The target is an ester cyclase from Nisaea.

Target sequence: MTNKEIVQRFNHACLAGGDAQVFDEIFHPDFVNHTTIPGMGSGIDSMRNAIFNLLHVGLSDIRVEIDDQLEEGDKVATRKRILARHTGTLAGVPATGRAVEINVYDIVRLKDGRYIEHWGLNTLPLVVQSLKNG

Starting binder sequence: MAKLSRKSVRKEVIRMAENGEFYFLMDLVLEWAAELLEERLKRKRDGDDDEDDKEEAREEFEEMIDIFDLFNEAQKKFLSS

Predicted complex (target, then binder):
């Protein structure tokens, strides 16, 4: 499995699909998340909480569209969109039923076929703001 | 939209973070990151993949990481307030 393919598996089976077994397979025990959300912890727990206790609680019908990928050395940059419906409480905002799109740009470093570092940014704060106004 | 140089984007990230302009900062970094990735992918398609191009790609990853780190610090402050 190439590093790009591992990232695709993360995005489709884990991020979109909510597969906790795949999550446990992908992350290196020494994983560091340089991009955390307040209240979501650090390291592997920050990613676990963001996926399973934030996104999958507040959103349903989650899909990931990978728009671009670039691999250089042990790093993969990914531009992607998370598409879903707002059917639960998301970051304190009660369900609106609206379709949402979260734009994500991240870089992961892989070691021994596992995620060991993550940097990124995403539009979830803008989406949450929009849901509050609507 | 005007394309920002790498040095210009770092300066703007710091300025917007200091001024609490988080949503404008997010738009800036998203647009910059998208343009940087697209330009790199175009170079690979055009066959520019020698050792100088690989070194430039590594440097671009490091700069993107630096900008993401600055953004993350601003995001933590904004979302915690």
């Amino acid at each position: 499995m190439t590093n790009k393919e591992i990232v695709q598996r993360f995005n489709h089976a884990c991020l979109a699909g909510g597969d906790a077994q795949v999550f446990d397979e992908i992350f290196h025990p020494d994983f560091v998340n340089h991009t955390t959300i307040p209240g979501m912890g650090s390291g592997i727990d920050s990613m676990r909480n963001a996926i399973f206790n934030l996104l999958h609680v507040g959103l349903s019908d989650i899909r990931v569209e990978i728009d671009d990928q670039l691999e250089e050395g042990d790093k993969v940059a990914t531009r992607k969109r998370i598409l879903a419906r707002h059917t639960g409480t998301l970051a304190g905002v009660p369900a609106t039923g609206r379709a949402v799109e979260i734009n994500v740009y991240d870089i992961v470093r892989l070691k021994d076929g596992r995620y060991i570092e993550h940097w990124g940014l995403n539009t979830l704060p803008l989406v949450v703001q929009s849901l509050k106004n609507g | 939209m005007a394309k920002l140089s790498r040095k210009s984007v770092r300066k703007e990230v710091i300025r917007m973070a200091e001024n609490g302009e988080f949503y404008f900062l997010m738009d800036l970094v998203l647009e910059w990151a998208a343009e940087l990735l697209e330009e790199r992918l175009k170079r690979k398609r055009d066959g520019d993949d020698d050792e100088d191009d690989k070194e430039e790609a590594r440097e671009e990853f490091e700069e993107m990481i630096d900008i993401f780190d600055l953004f993350n610090e601003a995001q933590k402050k904004f979302l915690s307030s």

All structures and effects described here come from computation, and none was measured in an experiment.

What does D27->V/V29->R do to the starting binder? Both positions are in its second helix, where D27 grazes the target's L126 and V29 rests against the target's L121.

Predicted binding is much weaker, and the starting design remains the current lead. No reliable pose emerges. A long, charged arginine may suit the greasy L121 poorly, but either substitution could be responsible.

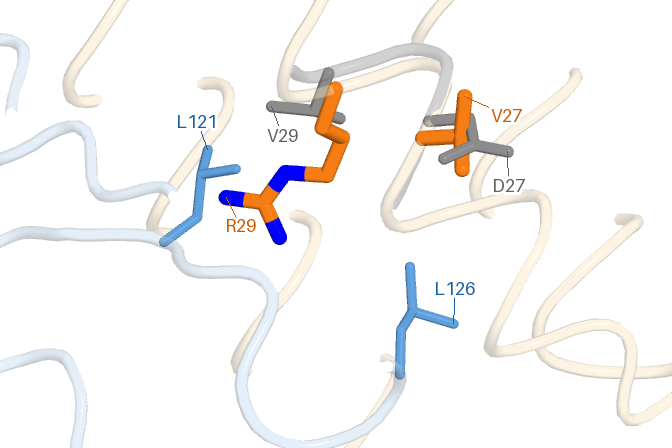
D27->V/V29->R near the target's L121 and L126, with old side chains in gray, new ones in orange and target residues in blue. Dashes in these pictures mark polar contacts in a single prediction; the text goes by what most predictions agree on, which may be fewer bonds.

How does E35->Q fare, removing a negative charge from a second-helix position that has no steady contact with the target?

Predicted affinity increases, and this design becomes the current lead. Q35 makes no steady contact either, although the binder's K54 now meets the target's E72. Shedding a charge might help near the target's acidic residues, but local contacts do not explain the gain.

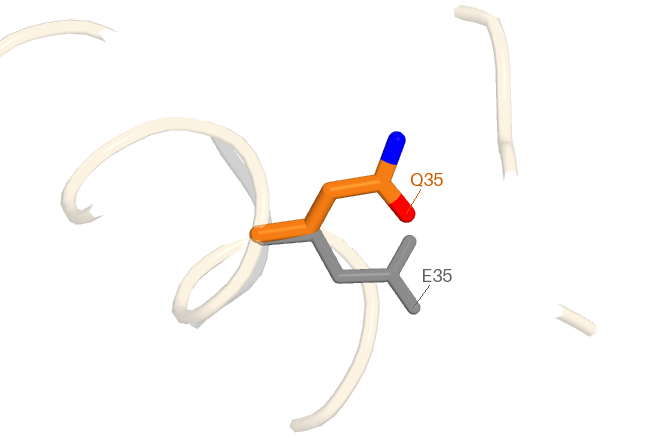
E35->Q, with no target residue close enough to be drawn.

In the binder's third helix, F68 lies against the target's Y105, I107, W119 and G120. What follows from F68->M?

The result is a much poorer predicted binder. M68 keeps Y105, I107 and W119 and trades G120 for L121, while the binder's K44 and K54 lose their hold on the target's L70 and E72. In this setting, a slender methionine probably fills the hydrophobic patch less well than a ring.

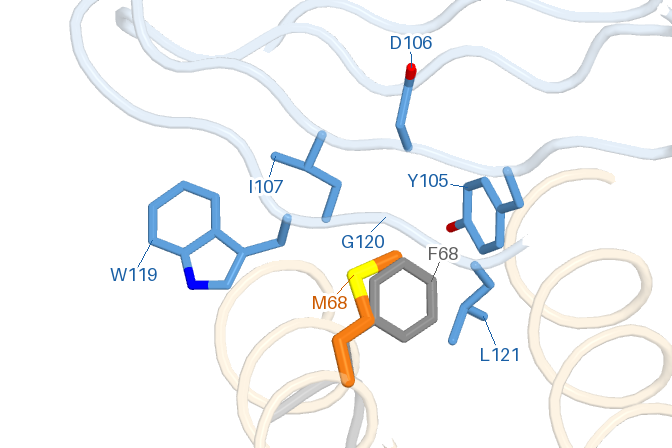
F68->M among the target's Y105, D106, I107, W119, G120 and L121.

The binder's K44, in the second helix, leans on the target's L70. What is the effect of K44->L?

Predicted affinity decreases sharply. L44 only brushes L70, and the binder's K54 loses the target's E72. Lysine may fit because its long stem can cover L70 while its positive tip suits the acidic residues nearby, a combination leucine cannot offer.

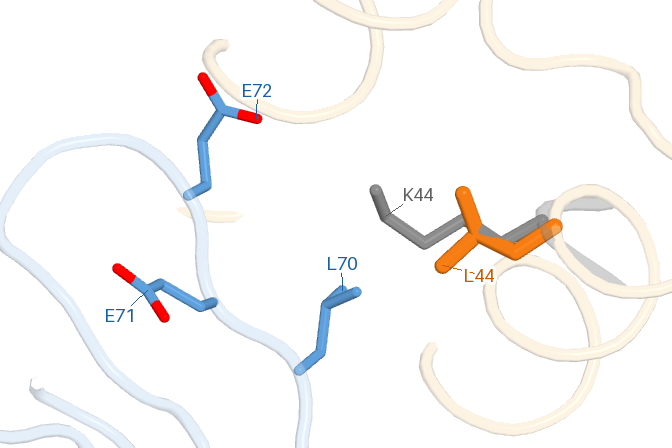
K44->L beside the target's L70, E71 and E72.

What happens with L30->G, which removes a second-helix side chain that touches the target's L121?

Predicted binding is far weaker. G30 forms a backbone hydrogen bond with the target's Y105, but the binder's F22, Y23 and M26 all leave the target's P125. Glycine offers no hydrophobic surface and tends to destabilize helices, either of which could outweigh the new bond.

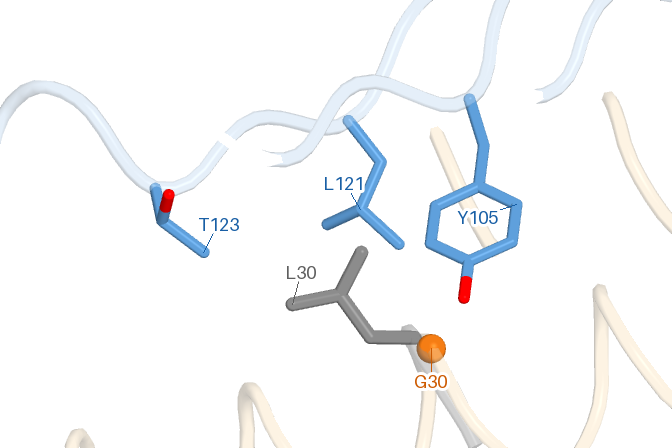
L30->G near the target's Y105, L121 and T123.

Next door, the binder's V29 also rests on the target's L121. How does V29->M compare with the current lead?

It is a far poorer predicted binder. M29 still touches L121, but contacts shift elsewhere, and the binder's R58 loses its salt bridge to the target's E72 as R40 gains one. The longer side chain may disturb how the helices sit, which would also fit the earlier result with arginine.

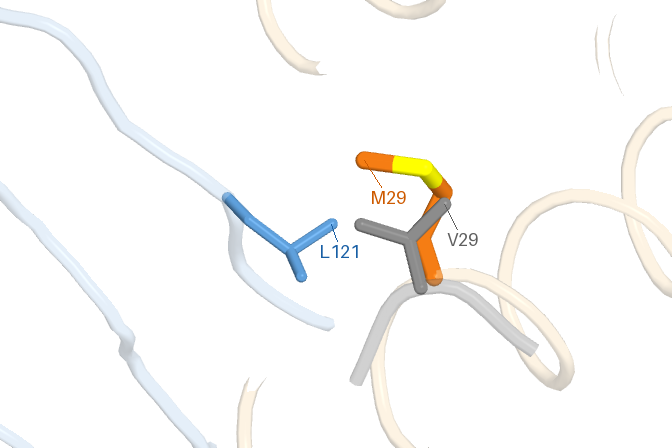
V29->M beside the target's L121.

Suppose the binder's L30, still against the target's L121, becomes aromatic. What does L30->F bring?

Predicted affinity is about the same, so the current lead stays. F30 spreads over the target's N103, Y105, L121 and T123, and its backbone hydrogen-bonds to Y105. However, the binder's F22 and Y23 lose the target's P125, so gains and losses may cancel. Given the glycine result, this position seems to need hydrophobic bulk without being fussy about shape.

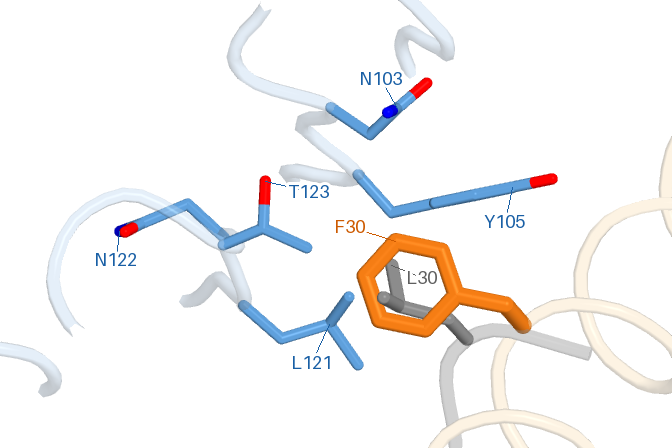
L30->F with the target's N103, Y105, L121, N122 and T123.

The binder's N72, in the third helix, touches and hydrogen-bonds to the target's loop residue T35. What comes of lengthening it with N72->Q?

Predicted binding becomes much weaker. Q72 still touches T35, but its hydrogen bond goes to the backbone of the target's T36. The amide group is unchanged, so the extra carbon probably carries it past its most useful position.

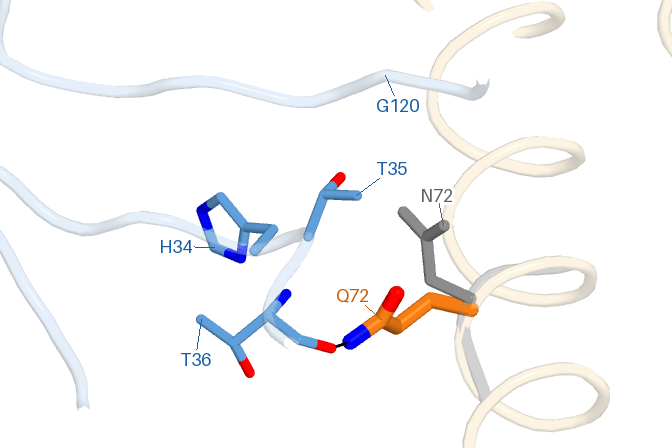
N72->Q near the target's H34, T35, T36 and G120.

What about M26->N/D66->E? The binder's M26, in the second helix, covers the target's N122, T123 and P125, while D66, in the third, has no steady partner.

Predicted affinity falls steeply. N26 merely skims the target's L121, N122 and T123, and E66 makes no steady contact. Replacing a long hydrophobic side chain with a short polar one is the likelier cause, though this step cannot separate the two substitutions.

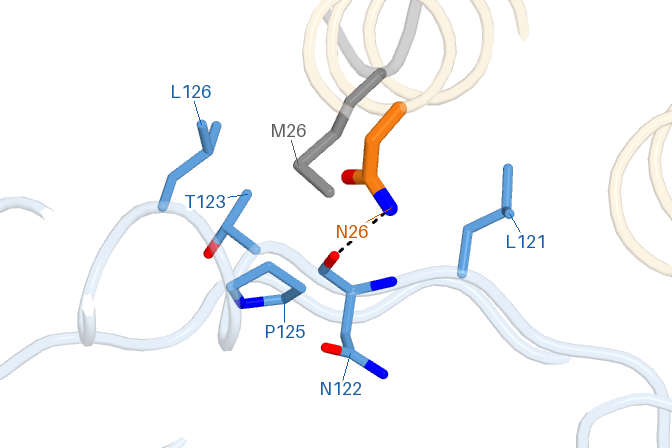
M26->N near the target's L121, N122, T123, P125 and L126.

The binder's A33, in the second helix, touches the target's Y105, and F68 lies on Y105, I107, W119 and G120. How does A33->I/F68->M turn out?

Predicted binding is stronger, and the current lead now takes on both substitutions alongside Q35. I33 stays against Y105, and M68 adds the target's D106 and L121 to the contacts phenylalanine made. The binder's L30 gains a backbone hydrogen bond to Y105 and its A34 reaches the target's R79, while F22 and Y23 leave the target's P125.

Since F68->M alone greatly weakens predicted binding, I33 makes the difference when methionine is present. Isoleucine may fill space beside Y105 that the ring vacates, but A33->I is never tested alone.

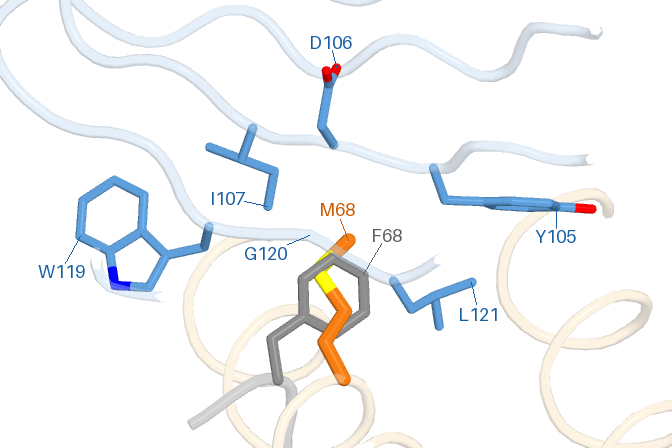
F68->M against the target's Y105, D106, I107, W119, G120 and L121.

Where does K3->I/F71->M leave the design? The binder's K3 is in a loop with no steady target contact, and F71, in the third helix, sits against the target's L121.

This is a poorer predicted binder. I3 finds no partner, and M71 keeps L121, but the binder's Q75 loses its hydrogen bond to the backbone of the target's N122, and its L79 leaves the target's Q129. The ring may help seat this end of the helix, although K3->I could also contribute.

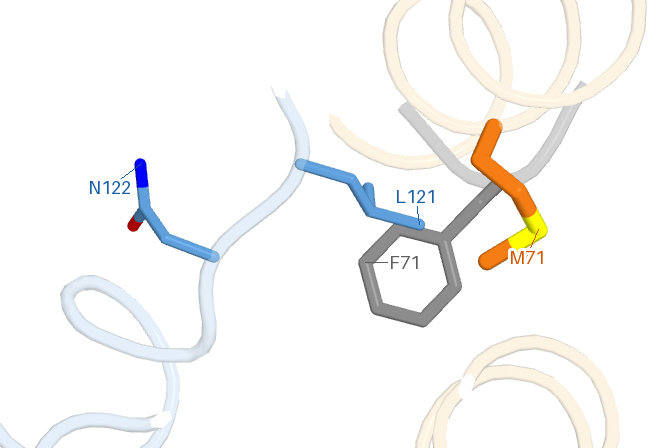
F71->M near the target's L121 and N122.

The binder's Q75, in the third helix, hydrogen-bonds to the backbone of the target's N122 and touches P125. What does Q75->E change?

Predicted affinity decreases. E75 gives up both contacts and meets the target's I37 instead, and the binder's L30 and A34 lose the target's Y105 hydrogen bond and R79 contact. Glutamate has glutamine's shape but cannot donate a hydrogen bond to a backbone carbonyl, which may explain the shift.

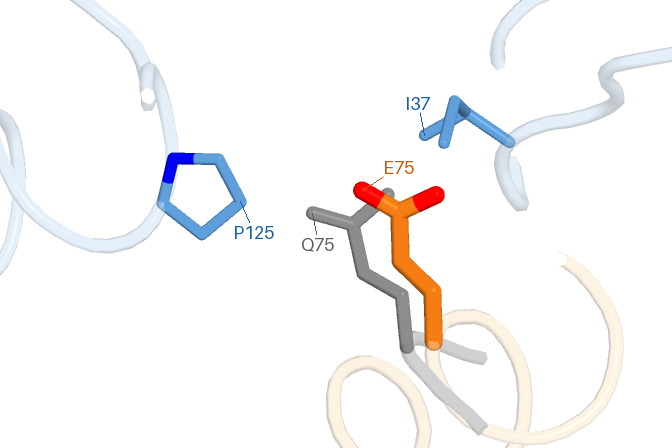
Q75->E with the target's I37 and P125, the old binder laid onto the new pose.

How does I65->L play out, moving a branch point in a third-helix residue that lies against the target's I107 and W119?

Predicted binding is considerably weaker. L65 keeps both partners and adds the target's K75, yet the binder's L30 loses its hydrogen bond to the target's Y105, and A34 leaves the target's R79. The two side chains are equally large and similarly greasy, so shape probably matters here.

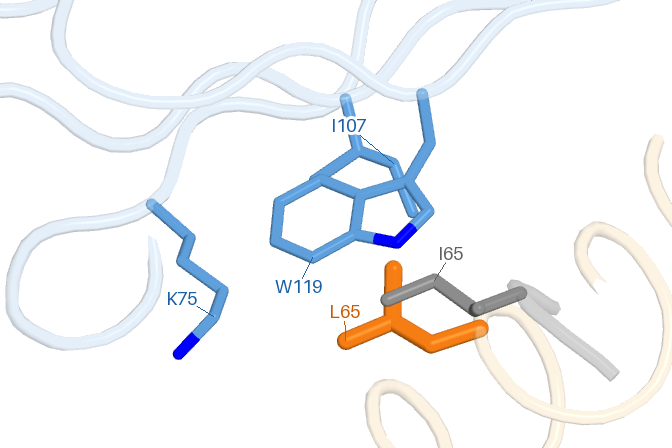
I65->L beside the target's K75, I107 and W119.

In the current lead, the binder's Y23, in the second helix, only grazes the target's L126. What is the result of removing its hydroxyl with Y23->F?

The design is a poorer predicted binder. F23 settles against the target's P125, L126 and Q129, but the binder's M26 leaves L126, and the L30 hydrogen bond and A34 contact are lost again. The more hydrophobic ring may draw the helix toward P125 at the expense of its fit further along.

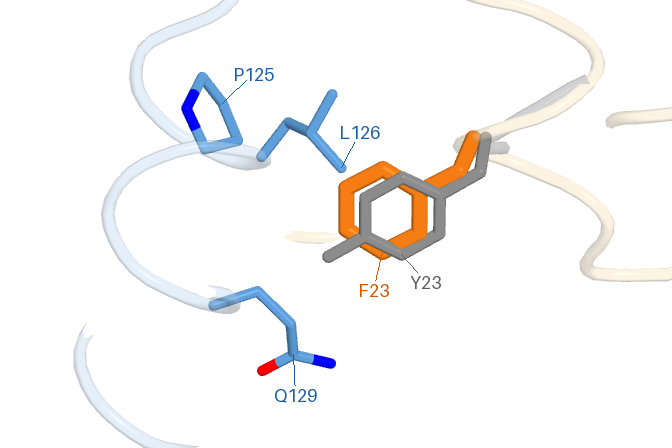
Y23->F with the target's P125, L126 and Q129, the old binder laid onto the new pose.

And what of Y23->F/F71->M, altering both the binder residue that grazes the target's L126 and the one resting on its L121?

Predicted affinity decreases greatly. F23 touches the target's L126 and Q129, and M71 stays on L121, while the binder's L30, A34 and L37 lose their links to the target's Y105, R79 and D68. The drop exceeds that for Y23->F alone, suggesting that F71->M adds a cost of its own in this background.

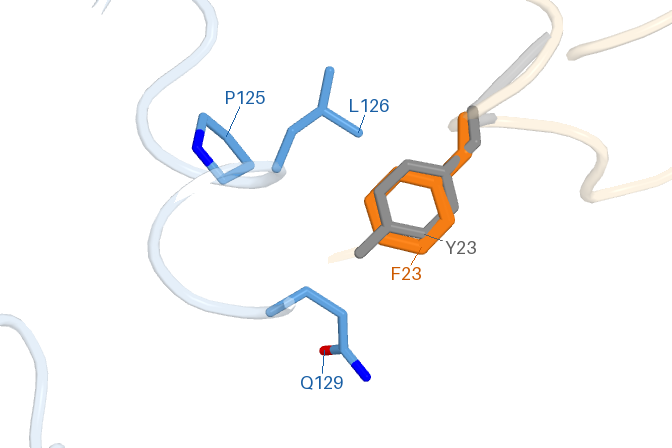
Y23->F near the target's P125, L126 and Q129, the old binder laid onto the new pose.

In the current lead, the binder's N72 hydrogen-bonds to the backbone of the target's G120. What does trimming it with N72->A do?

Predicted binding is weaker. A72 touches the target's T35 but has no side-chain group for hydrogen bonding, and the binder again loses its links from L30 to Y105 and from A34 to R79. Together with the glutamine result, this suggests that both the polar group and its reach matter.

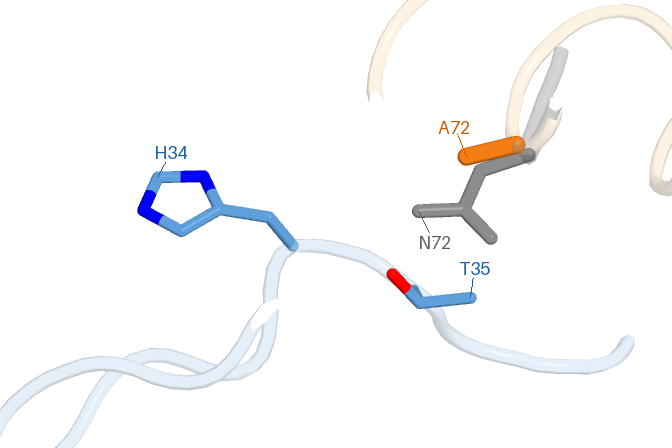
N72->A near the target's H34 and T35, the old binder laid onto the new pose.

How does the binder respond to Y23->Q/N72->I, replacing the ring that skims the target's L126 and the amide bonded to its G120 backbone?

It becomes a much poorer predicted binder, with no trustworthy pose from which to read contacts. Isoleucine cannot make asparagine's hydrogen bond, which fits the other results at position 72, but Y23->Q may share the responsibility.

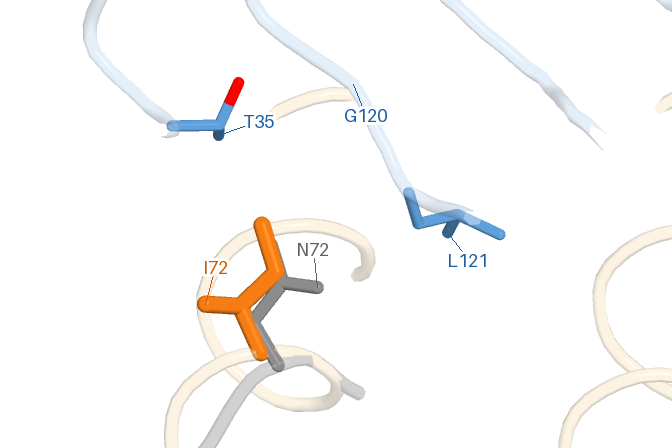
N72->I near the target's T35, G120 and L121.

The binder's L37, in the second helix, lies against the target's D68 and L70. What difference does L37->M make?

Predicted affinity is essentially unchanged, and the current lead is kept. M37 retains both partners and also reaches the target's Q69, A77, T78 and R79. Either hydrophobic side chain seems adequate here, and the wider contact brings no clear predicted gain.

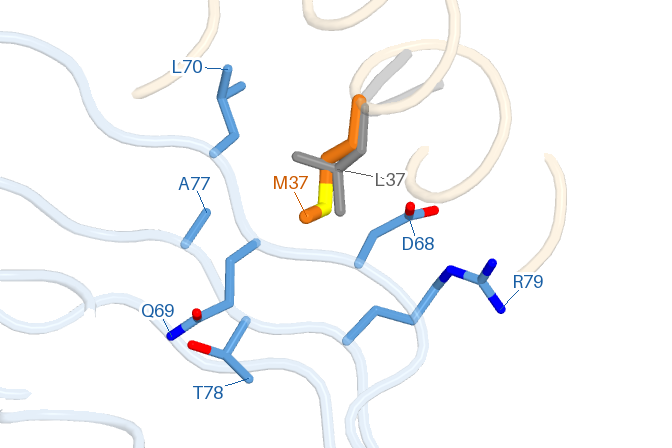
L37->M among the target's D68, Q69, L70, A77, T78 and R79.

The best design overall carries A33->I/E35->Q/F68->M. Its predicted binding is far stronger than that of the starting design, and its interface is modelled with confidence.

Final binder sequence: MAKLSRKSVRKEVIRMAENGEFYFLMDLVLEWIAQLLEERLKRKRDGDDDEDDKEEAREEFEEMIDIMDLFNEAQKKFLSS

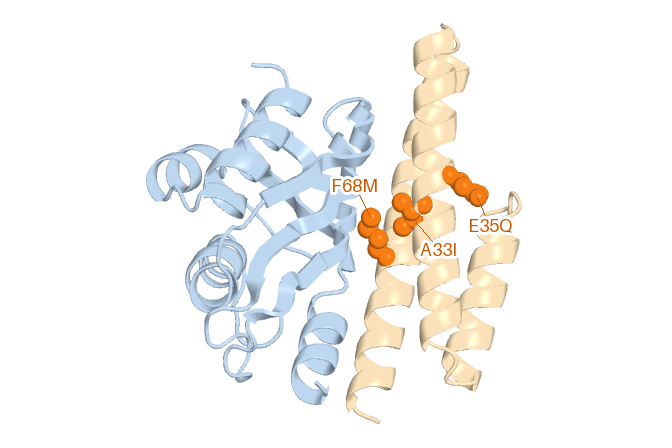
The whole final complex, with the target in pale blue, the binder in pale orange and side chains that differ from the start as orange spheres.

For this target, the predictions favor two helices laying well-fitted hydrophobic side chains across the strands that carry its L70, Y105, I107, W119 and L121. On the binder, that means leucine or phenylalanine at 30, leucine or methionine at 37, isoleucine at 65, probably phenylalanine at 71, and methionine at 68 only when paired with isoleucine at 33. The binder's F61 also makes broad contact with these strands, and its M26, F78 and L79 cover the target's L126, though of these only M26 is varied.

Around that core, the predictions favor the binder's K44 beside the target's L70 and E72, and its N72 and Q75 for hydrogen bonds to the backbone of the target's G120 and N122. They also prefer tyrosine at binder position 23 and glutamine over glutamate at 35. They disfavor glycine at 30, longer side chains at 29, a negative charge at 75, every replacement tried at 72 and, less certainly, a short polar residue at 26. Extra contacts at one position are not enough to raise predicted affinity, especially when others are lost elsewhere.